# An antibody Fv on the helical face of a Nif11 domain

The surface this antibody covers, on a Nif11 domain-containing protein from Bacteroidota, is mostly helical. Two stretches of the chain contribute to it, together with a short loop and the end of the sequence, mixing charged, polar and hydrophobic side chains.

Target sequence: MALGKAIRFIRQASFDKEFRKACYNVETKEELLQILDFNDAEFEDAFNMELVKCQTSEQADMIYQLKSWYHMI

Starting Fv: VH: QVQLVQSGAEVKKPGASVKVSCKAFGYTFTKSTVHWVRQAPGQGLEWVGWIYIGKGKTNYAQKFQGRVTMTRDTSISTAYMELSRLRSDDTAVYYCARLDFLFLTLDIWGQGTMVTVSS VL: DIQMTQSPSSVSASVGDRVTIACRASESVESGLNWYQQRPGKAPQLLIYAASSLESGVPSRFSGSGSGTDFTLTINSLQPEDFATYYCQQFFDLHFTFGGGTKLEIK

Predicted complex (target, then binder):
Amino acid sequence: MALGKAIRFIRQASFDKEFRKACYNVETKEELLQILDFNDAEFEDAFNMELVKCQTSEQADMIYQLKSWYHMI
Amino acid sequence: QVQLVQSGAEVKKPGASVKVSCKAFGYTFTKSTVHWVRQAPGQGLEWVGWIYIGKGKTNYAQKFQGRVTMTRDTSISTAYMELSRLRSDDTAVYYCARLDFLFLTLDIWGQGTMVTVSS
Amino acid sequence: DIQMTQSPSSVSASVGDRVTIACRASESVESGLNWYQQRPGKAPQLLIYAASSLESGVPSRFSGSGSGTDFTLTINSLQPEDFATYYCQQFFDLHFTFGGGTKLEIK
């Protein structure tokens, strides 16, 4: 299982605006996951793990933003 | 210039359907989400739903489940909202708006389409 | 769906006044809340995103605050162009619910 890849994705996208912007340029979720190699269940687990580690509201907001986008594509 | 241009006003009878179009200019349509928001005369804004243009995935407000269908035609950069089984309280201005994924804001709005439902 | 309740539904005020508008969510939306201004006959325009961040070009007399369920929009020193209707809108979930609006009228 690629839980570790999902964790690294959420961390990178949370801190790196340019990486996040590049992610938003993918057209489909399938395209994204071919590159990143994790599934929906692993994303959800990683999201919950990273959310509890947030030290600021700004960090939590970014992670929720990523989740919203991920579920729209 | 980035903009959304909507189809013209419609007058419909109760029980009919209406299909409103929203044509996008100046940005990559297929990597975007379009929202539909309506406003009855003298009333507030009411979110109807969204469509992700790339795969055509939709999400509707529960109030509109079963009556609304959102589609798109990527060859002409146009989103559509169809509302069926119209009733008089569906009379409203219907807006389309683009979601900015970076901030999760509705940053570009169409001019609105008045739909009047009367017998 | 998350319900958004705005108060008051209308307010009368004079140029130069300070006005505070409230928005309450039926469940926590954290900072996932935007504010829009709508002038008569126009589409809404974004004022504030993420509860407190001003959109580019918005005058500093506008400010937003709050998190969780309780939010406020404050307009300091009202100007003639500020008489409009204001909406909060949550984006925390996949449903983008608006508040009922607050109409700001000239006294």

Binder residues carry HC (heavy chain) or LC (light chain), and residues without a prefix belong to the target. Numbering is sequential along each chain, not by an antibody scheme. All structures and binding changes here come from computational prediction, not measurement. Each design modifies the incumbent, the best sequence so far.

## Heavy-chain loops H3 and H2

The first design is HC Leu104Phe, at a leucine that touches Gln65. If tested, it should come out far ahead of the starting Fv, and it becomes the incumbent. The phenylalanine keeps Gln65 and also reaches Ser68, Trp69 and Met72, so its broad ring probably covers helix surface that leucine leaves open.

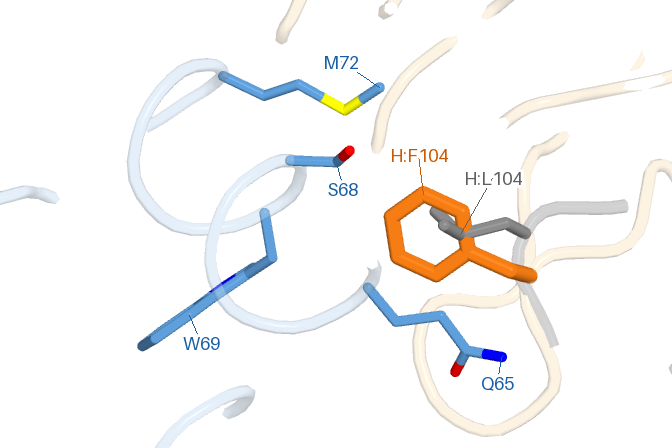
HC Leu104Phe, with the old side chain gray, the new one orange, and target residues Gln65, Ser68, Trp69 and Met72 blue. Only one of the repeated predictions is pictured each time, with dashes for its possible hydrogen bonds; some don't hold up in repeat predictions, and the text doesn't count them.

HC Tyr52Arg replaces a tyrosine that hydrogen-bonds to the Glu27 backbone and rests against Glu27, Met72 and Ile73. Versus the incumbent, this is probably a much weaker binder. Arginine bonds to the Val26 backbone and packs only against Ile73, suggesting that a flexible, charged chain cannot stand in for the ring.

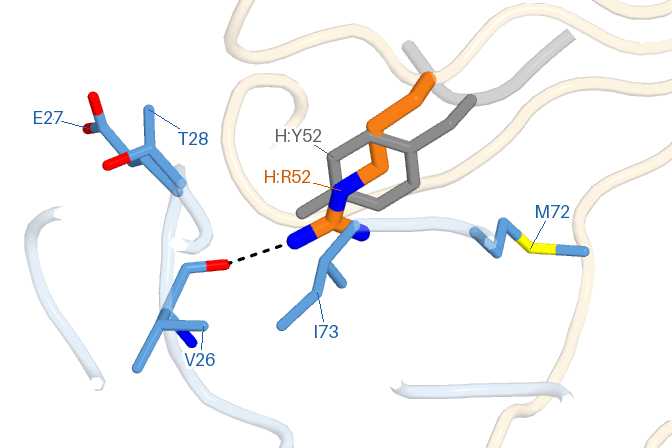
HC Tyr52Arg beside Val26, Glu27, Met72 and Ile73.

The next design pairs HC Tyr52Arg with HC Lys55Ser, at a lysine that touches Thr28 and forms a salt bridge with target Glu30. The pair is flagged as probably looser than the incumbent. Arginine bonds to the backbones of Val26 and Glu27, while serine only grazes the target. The missing tyrosine ring is again a likely cost.

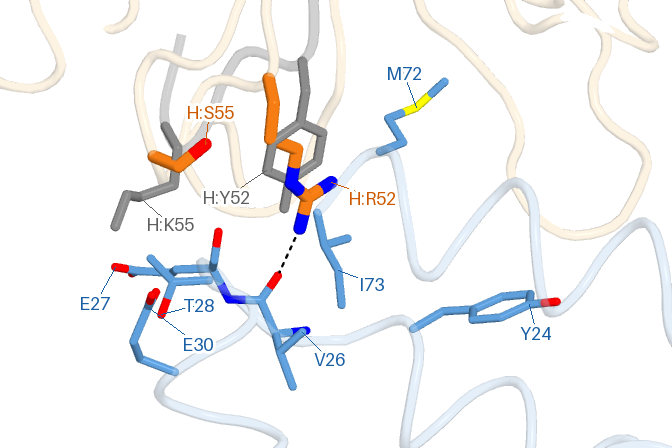
HC Tyr52Arg and HC Lys55Ser with target Val26, Glu27, Thr28, Glu30 and Ile73.

## Loop L1 and the heavy-chain contacts

LC Gly32Leu adds a side chain where the glycine backbone hydrogen-bonds to Asp61. In a test it should come out level with the incumbent, and it is not kept. Leucine lies against Asp61 and Tyr64, perhaps making up for the lost backbone bond and the loss of LC Ser31's bond to Ser57.

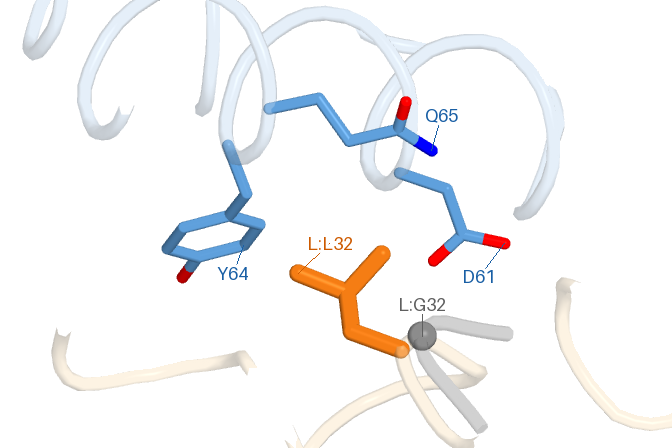
LC Gly32Leu near Asp61, Tyr64 and Gln65.

HC Lys55Ser now appears alone, removing the lysine that meets Thr28 and target Glu30. Against the incumbent it is probably an equally good binder, and the lysine stays. Serine merely brushes Met72 and Ile73, so the salt bridge seems to contribute little, as is common when water competes for the charges.

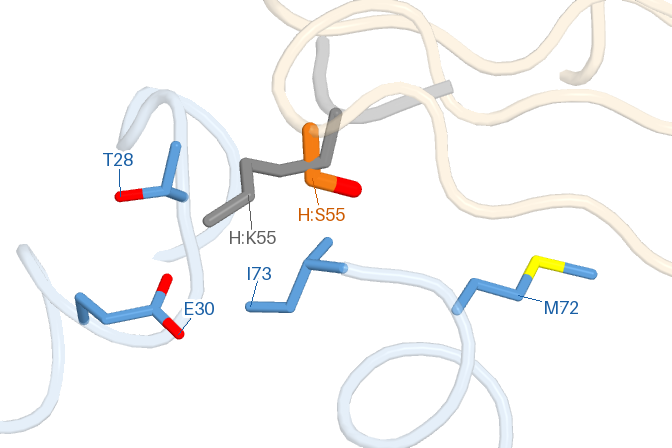
HC Lys55Ser with target Thr28, Glu30, Met72 and Ile73.

HC Phe103His changes an H3 residue in only faint contact with Lys17. It is flagged as probably much tighter than the incumbent and is carried forward. Histidine itself just skims Gln65, while LC Leu94 gains contact with His71. These small changes do not explain so large a gain.

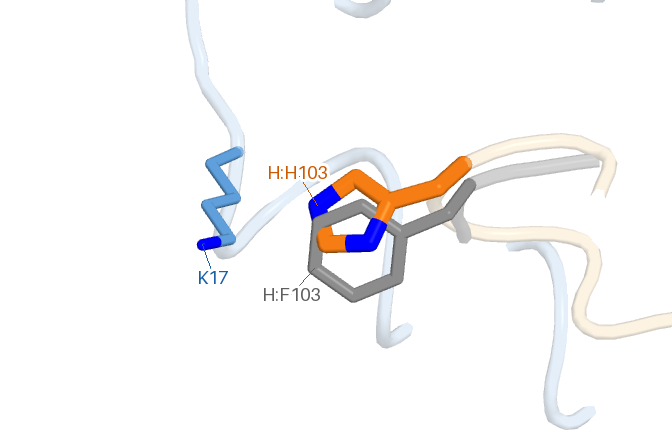
HC Phe103His near Lys17.

## Loop H2 and the light-chain contacts

HC Tyr52Asn puts a small amide in place of the ring spanning Glu27, Met72 and Ile73. If tested, it should fall far behind the incumbent. Asparagine touches only Met72 and is probably too short to supply the backbone bond and the remaining packing.

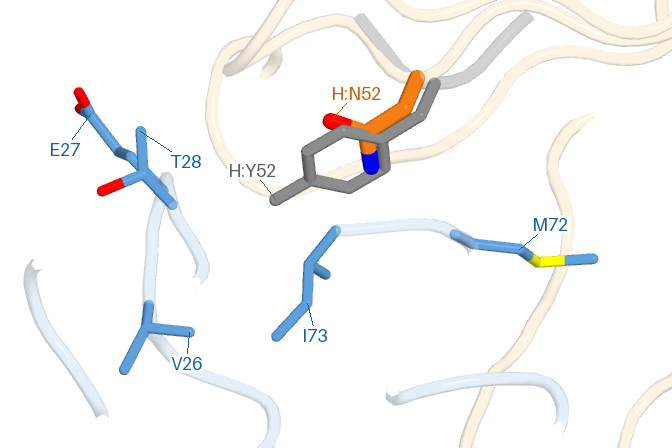
HC Tyr52Asn beside Glu27, Met72 and Ile73.

HC Tyr52Arg returns alongside LC Phe92Leu, whose original ring leans on Tyr64. Compared with the incumbent, this is probably a far weaker binder. Leucine retains Tyr64, while arginine again gives up packing against Glu27 and Met72. The arginine could account for the drop, leaving the leucine's own effect unknown.

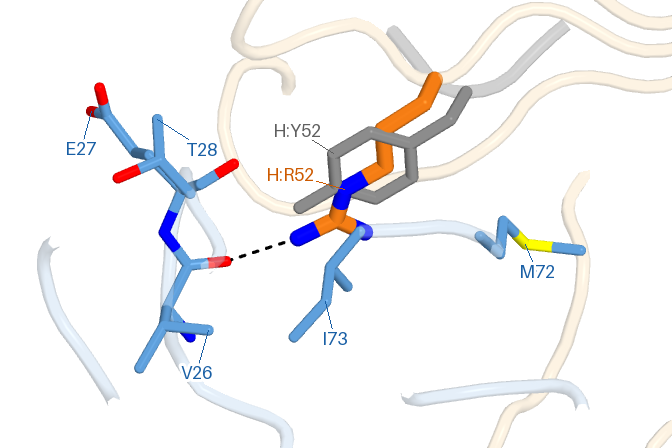
HC Tyr52Arg with Val26, Glu27, Met72 and Ile73.

LC Gly32Leu is tried again, at the glycine bonded to Asp61, now with HC His103 present. The prediction flags it as much looser than the incumbent. This time leucine packs against Tyr64 alone, and LC Leu94 loses His71. A substitution tolerated in one background can apparently be costly in another, perhaps because less packing offsets the lost bonds.

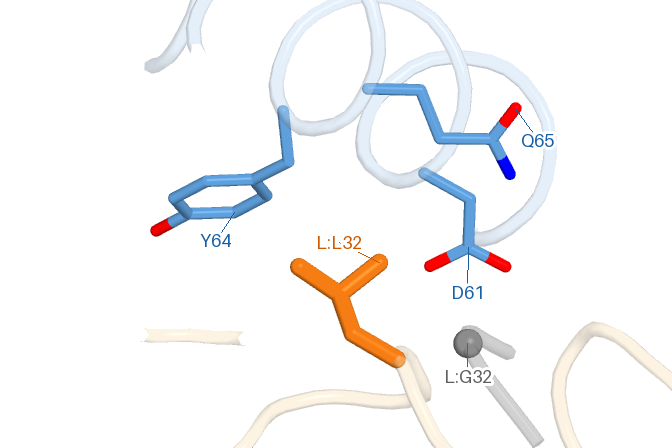
LC Gly32Leu beside Asp61, Tyr64 and Gln65.

HC Lys57Leu removes a lysine that hydrogen-bonds to the His71 backbone. Put to the test, it should trail the incumbent by a wide margin. Leucine settles against Met72, but its side chain cannot donate a hydrogen bond, and other heavy-chain contacts with Lys21, Asn25 and Met72 disappear. The lysine may help hold the heavy chain in position.

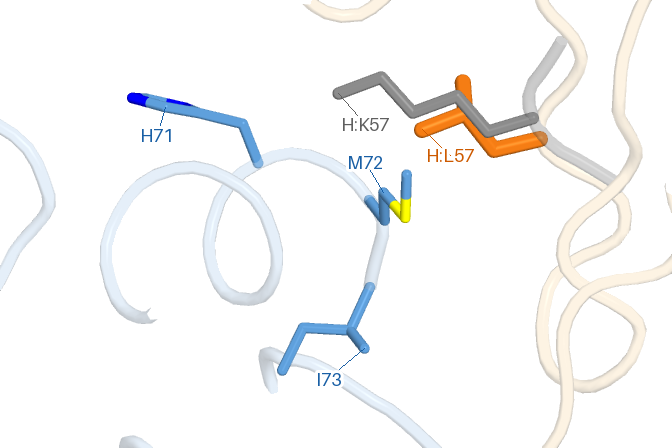
HC Lys57Leu near His71, Met72 and Ile73.

## Around Asp61, Tyr64 and Gln65

LC Glu30Ile and LC Phe92Tyr come together. Both original residues touch Tyr64, and the glutamate also meets Ala60. Versus the incumbent, the pair is probably the weaker binder. Isoleucine spreads over Ser57, Ala60, Asp61 and Tyr64, and tyrosine adds a bond to Asp61, while LC Leu94 loses His71. The richer local contacts leave the decline unexplained.

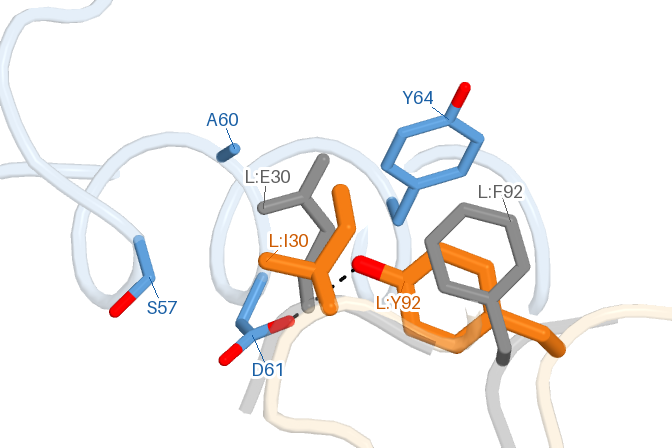
LC Glu30Ile and LC Phe92Tyr with Ser57, Ala60, Asp61 and Tyr64.

LC Asp93Thr alters an L3 residue with no lasting target contact. It is flagged as probably looser than the incumbent. Threonine also stays clear of the target, but LC Ser31 trades Ser57 for Asp61, and LC Glu30 ends up near the like charge of Asp61. The effect may be indirect, through the seating of L1.

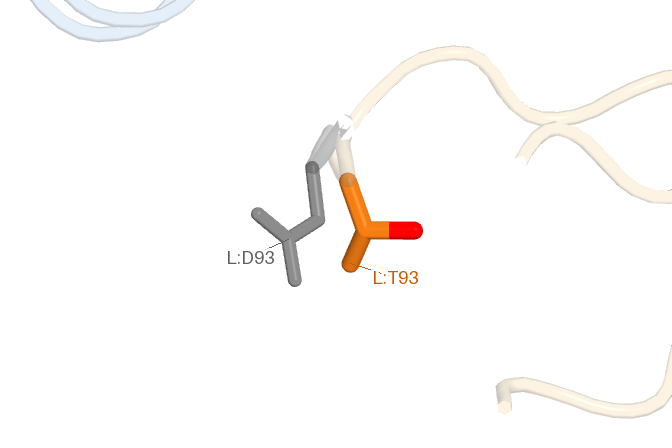
LC Asp93Thr, with no target residue close enough to draw.

HC Ile53Pro and LC Phe91His change an isoleucine that makes no consistent target contact and a phenylalanine that rests on Gln65. If tested, the design should come out ahead of the incumbent, and both substitutions are kept. Histidine holds on to Gln65, and proline stays off the target. Proline might stiffen H2, or histidine might better suit a polar neighbor, but neither can be credited separately.

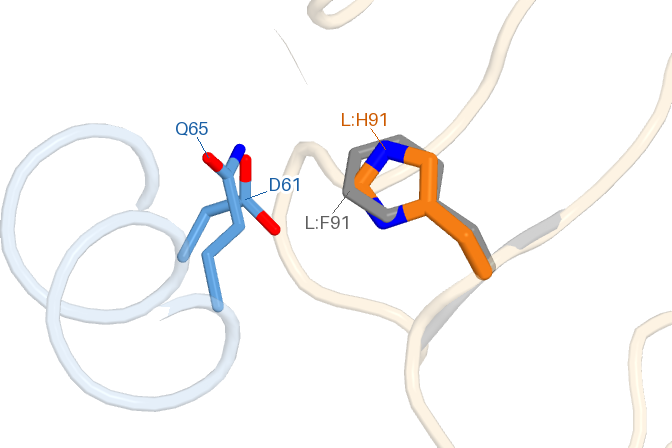
LC Phe91His near Asp61 and Gln65.

LC Ser31Tyr enlarges a serine that hydrogen-bonds to Ser57 and touches Asp61. Next to the new incumbent, it is probably the weaker binder. Tyrosine contacts both residues and makes a backbone bond to Asp61, but the Ser57 bond is gone. A small hydroxyl side chain seems the better fit.

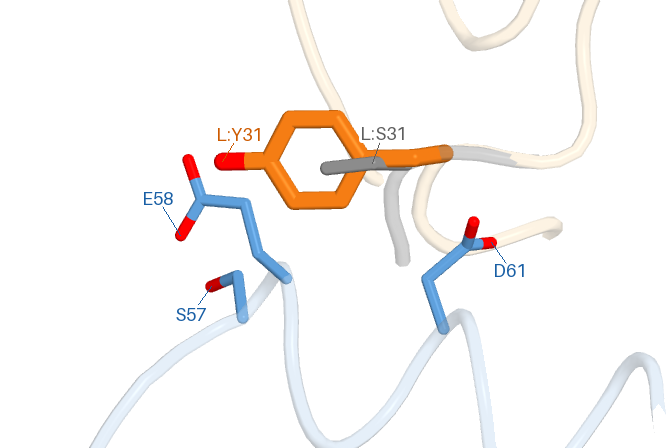
LC Ser31Tyr beside Ser57, Glu58 and Asp61.

## Loops H1 and L1

HC Lys31Ser is combined with LC Glu30Ala. The lysine bonds to the Asn25 backbone and lies along Asn25 and Glu27, while the glutamate contacts Ala60, Asp61 and Tyr64. This design is flagged as probably far looser than the incumbent. Serine keeps only the Asn25 packing, and alanine hardly reaches Asp61. Shortening either side chain, or both, could be responsible.

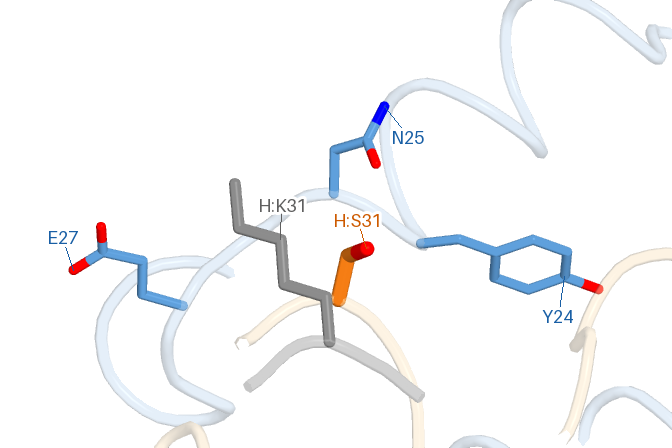
HC Lys31Ser with Tyr24, Asn25 and Glu27.

## Back to H3 and H2

HC Phe104Leu restores the starting residue where the ring covers Gln65, Ser68, Trp69 and Met72. In a test it should land far behind the incumbent. Leucine again reaches only Gln65, supporting the idea that the ring's wider coverage matters.

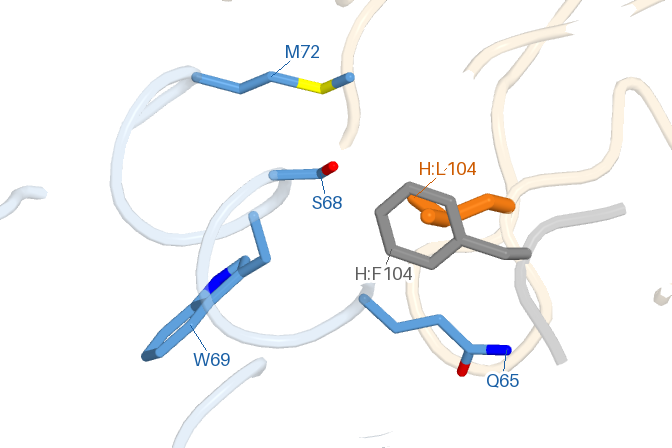
HC Phe104Leu against Gln65, Ser68, Trp69 and Met72.

HC Tyr52Arg is applied alone to the present incumbent, whose tyrosine still contacts Glu27, Met72 and Ile73. By comparison, it is probably a much weaker binder. Arginine bonds to the Val26 and Glu27 backbones but packs against just Ile73. Extra hydrogen bonding apparently does not repay the lost aromatic packing.

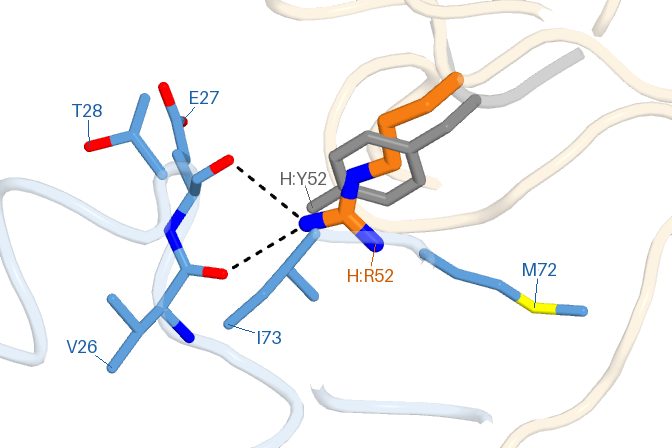
HC Tyr52Arg among Val26, Glu27, Thr28, Met72 and Ile73.

HC Leu102Gly deletes a side chain lying against Lys17 and Lys21. The prediction flags it as far looser than the incumbent. Glycine makes only glancing contact with Tyr24 and Gln65. Leucine likely packs on the hydrocarbon stems of the lysines, and glycine may also make H3 too flexible.

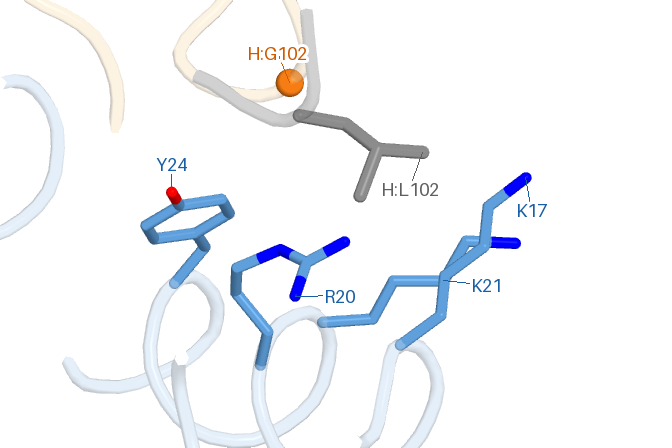
HC Leu102Gly near Lys17, Arg20, Lys21 and Tyr24.

## The whole interface

The best design carries HC Leu104Phe, HC Phe103His, HC Ile53Pro and LC Phe91His. It is predicted to bind far better than the starting Fv, and its interface is modelled with confidence.

Final Fv: VH: QVQLVQSGAEVKKPGASVKVSCKAFGYTFTKSTVHWVRQAPGQGLEWVGWIYPGKGKTNYAQKFQGRVTMTRDTSISTAYMELSRLRSDDTAVYYCARLDFLHFTLDIWGQGTMVTVSS VL: DIQMTQSPSSVSASVGDRVTIACRASESVESGLNWYQQRPGKAPQLLIYAASSLESGVPSRFSGSGSGTDFTLTINSLQPEDFATYYCQQHFDLHFTFGGGTKLEIK

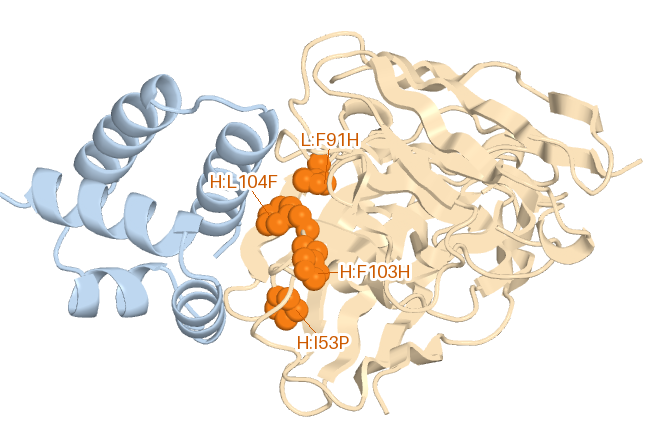
The final complex, with the target pale blue, the binder pale orange, and side chains that differ from the start as orange spheres.

The predictions favor aromatic packing around Met72. HC Phe104 covers it along with Gln65, Ser68 and Trp69, and HC Tyr52 combines ring packing with a bond to the Glu27 backbone. Around this center they favor a hydrophobic side chain at HC 102 and a lysine at HC 57 that reaches the His71 backbone, whereas the HC Lys55 salt bridge looks dispensable. Histidine is preferred to phenylalanine at HC 103, and HC Pro53 and LC His91 are supported only as a pair.

On the light chain, the predictions lean toward small residues facing Ser57 and Asp61, namely LC Ser31 and LC Gly32, and toward keeping LC Asp93. They argue against adding bulk at those two L1 positions, shortening HC Lys31 and LC Glu30 together, or exchanging the central rings for smaller or charged side chains.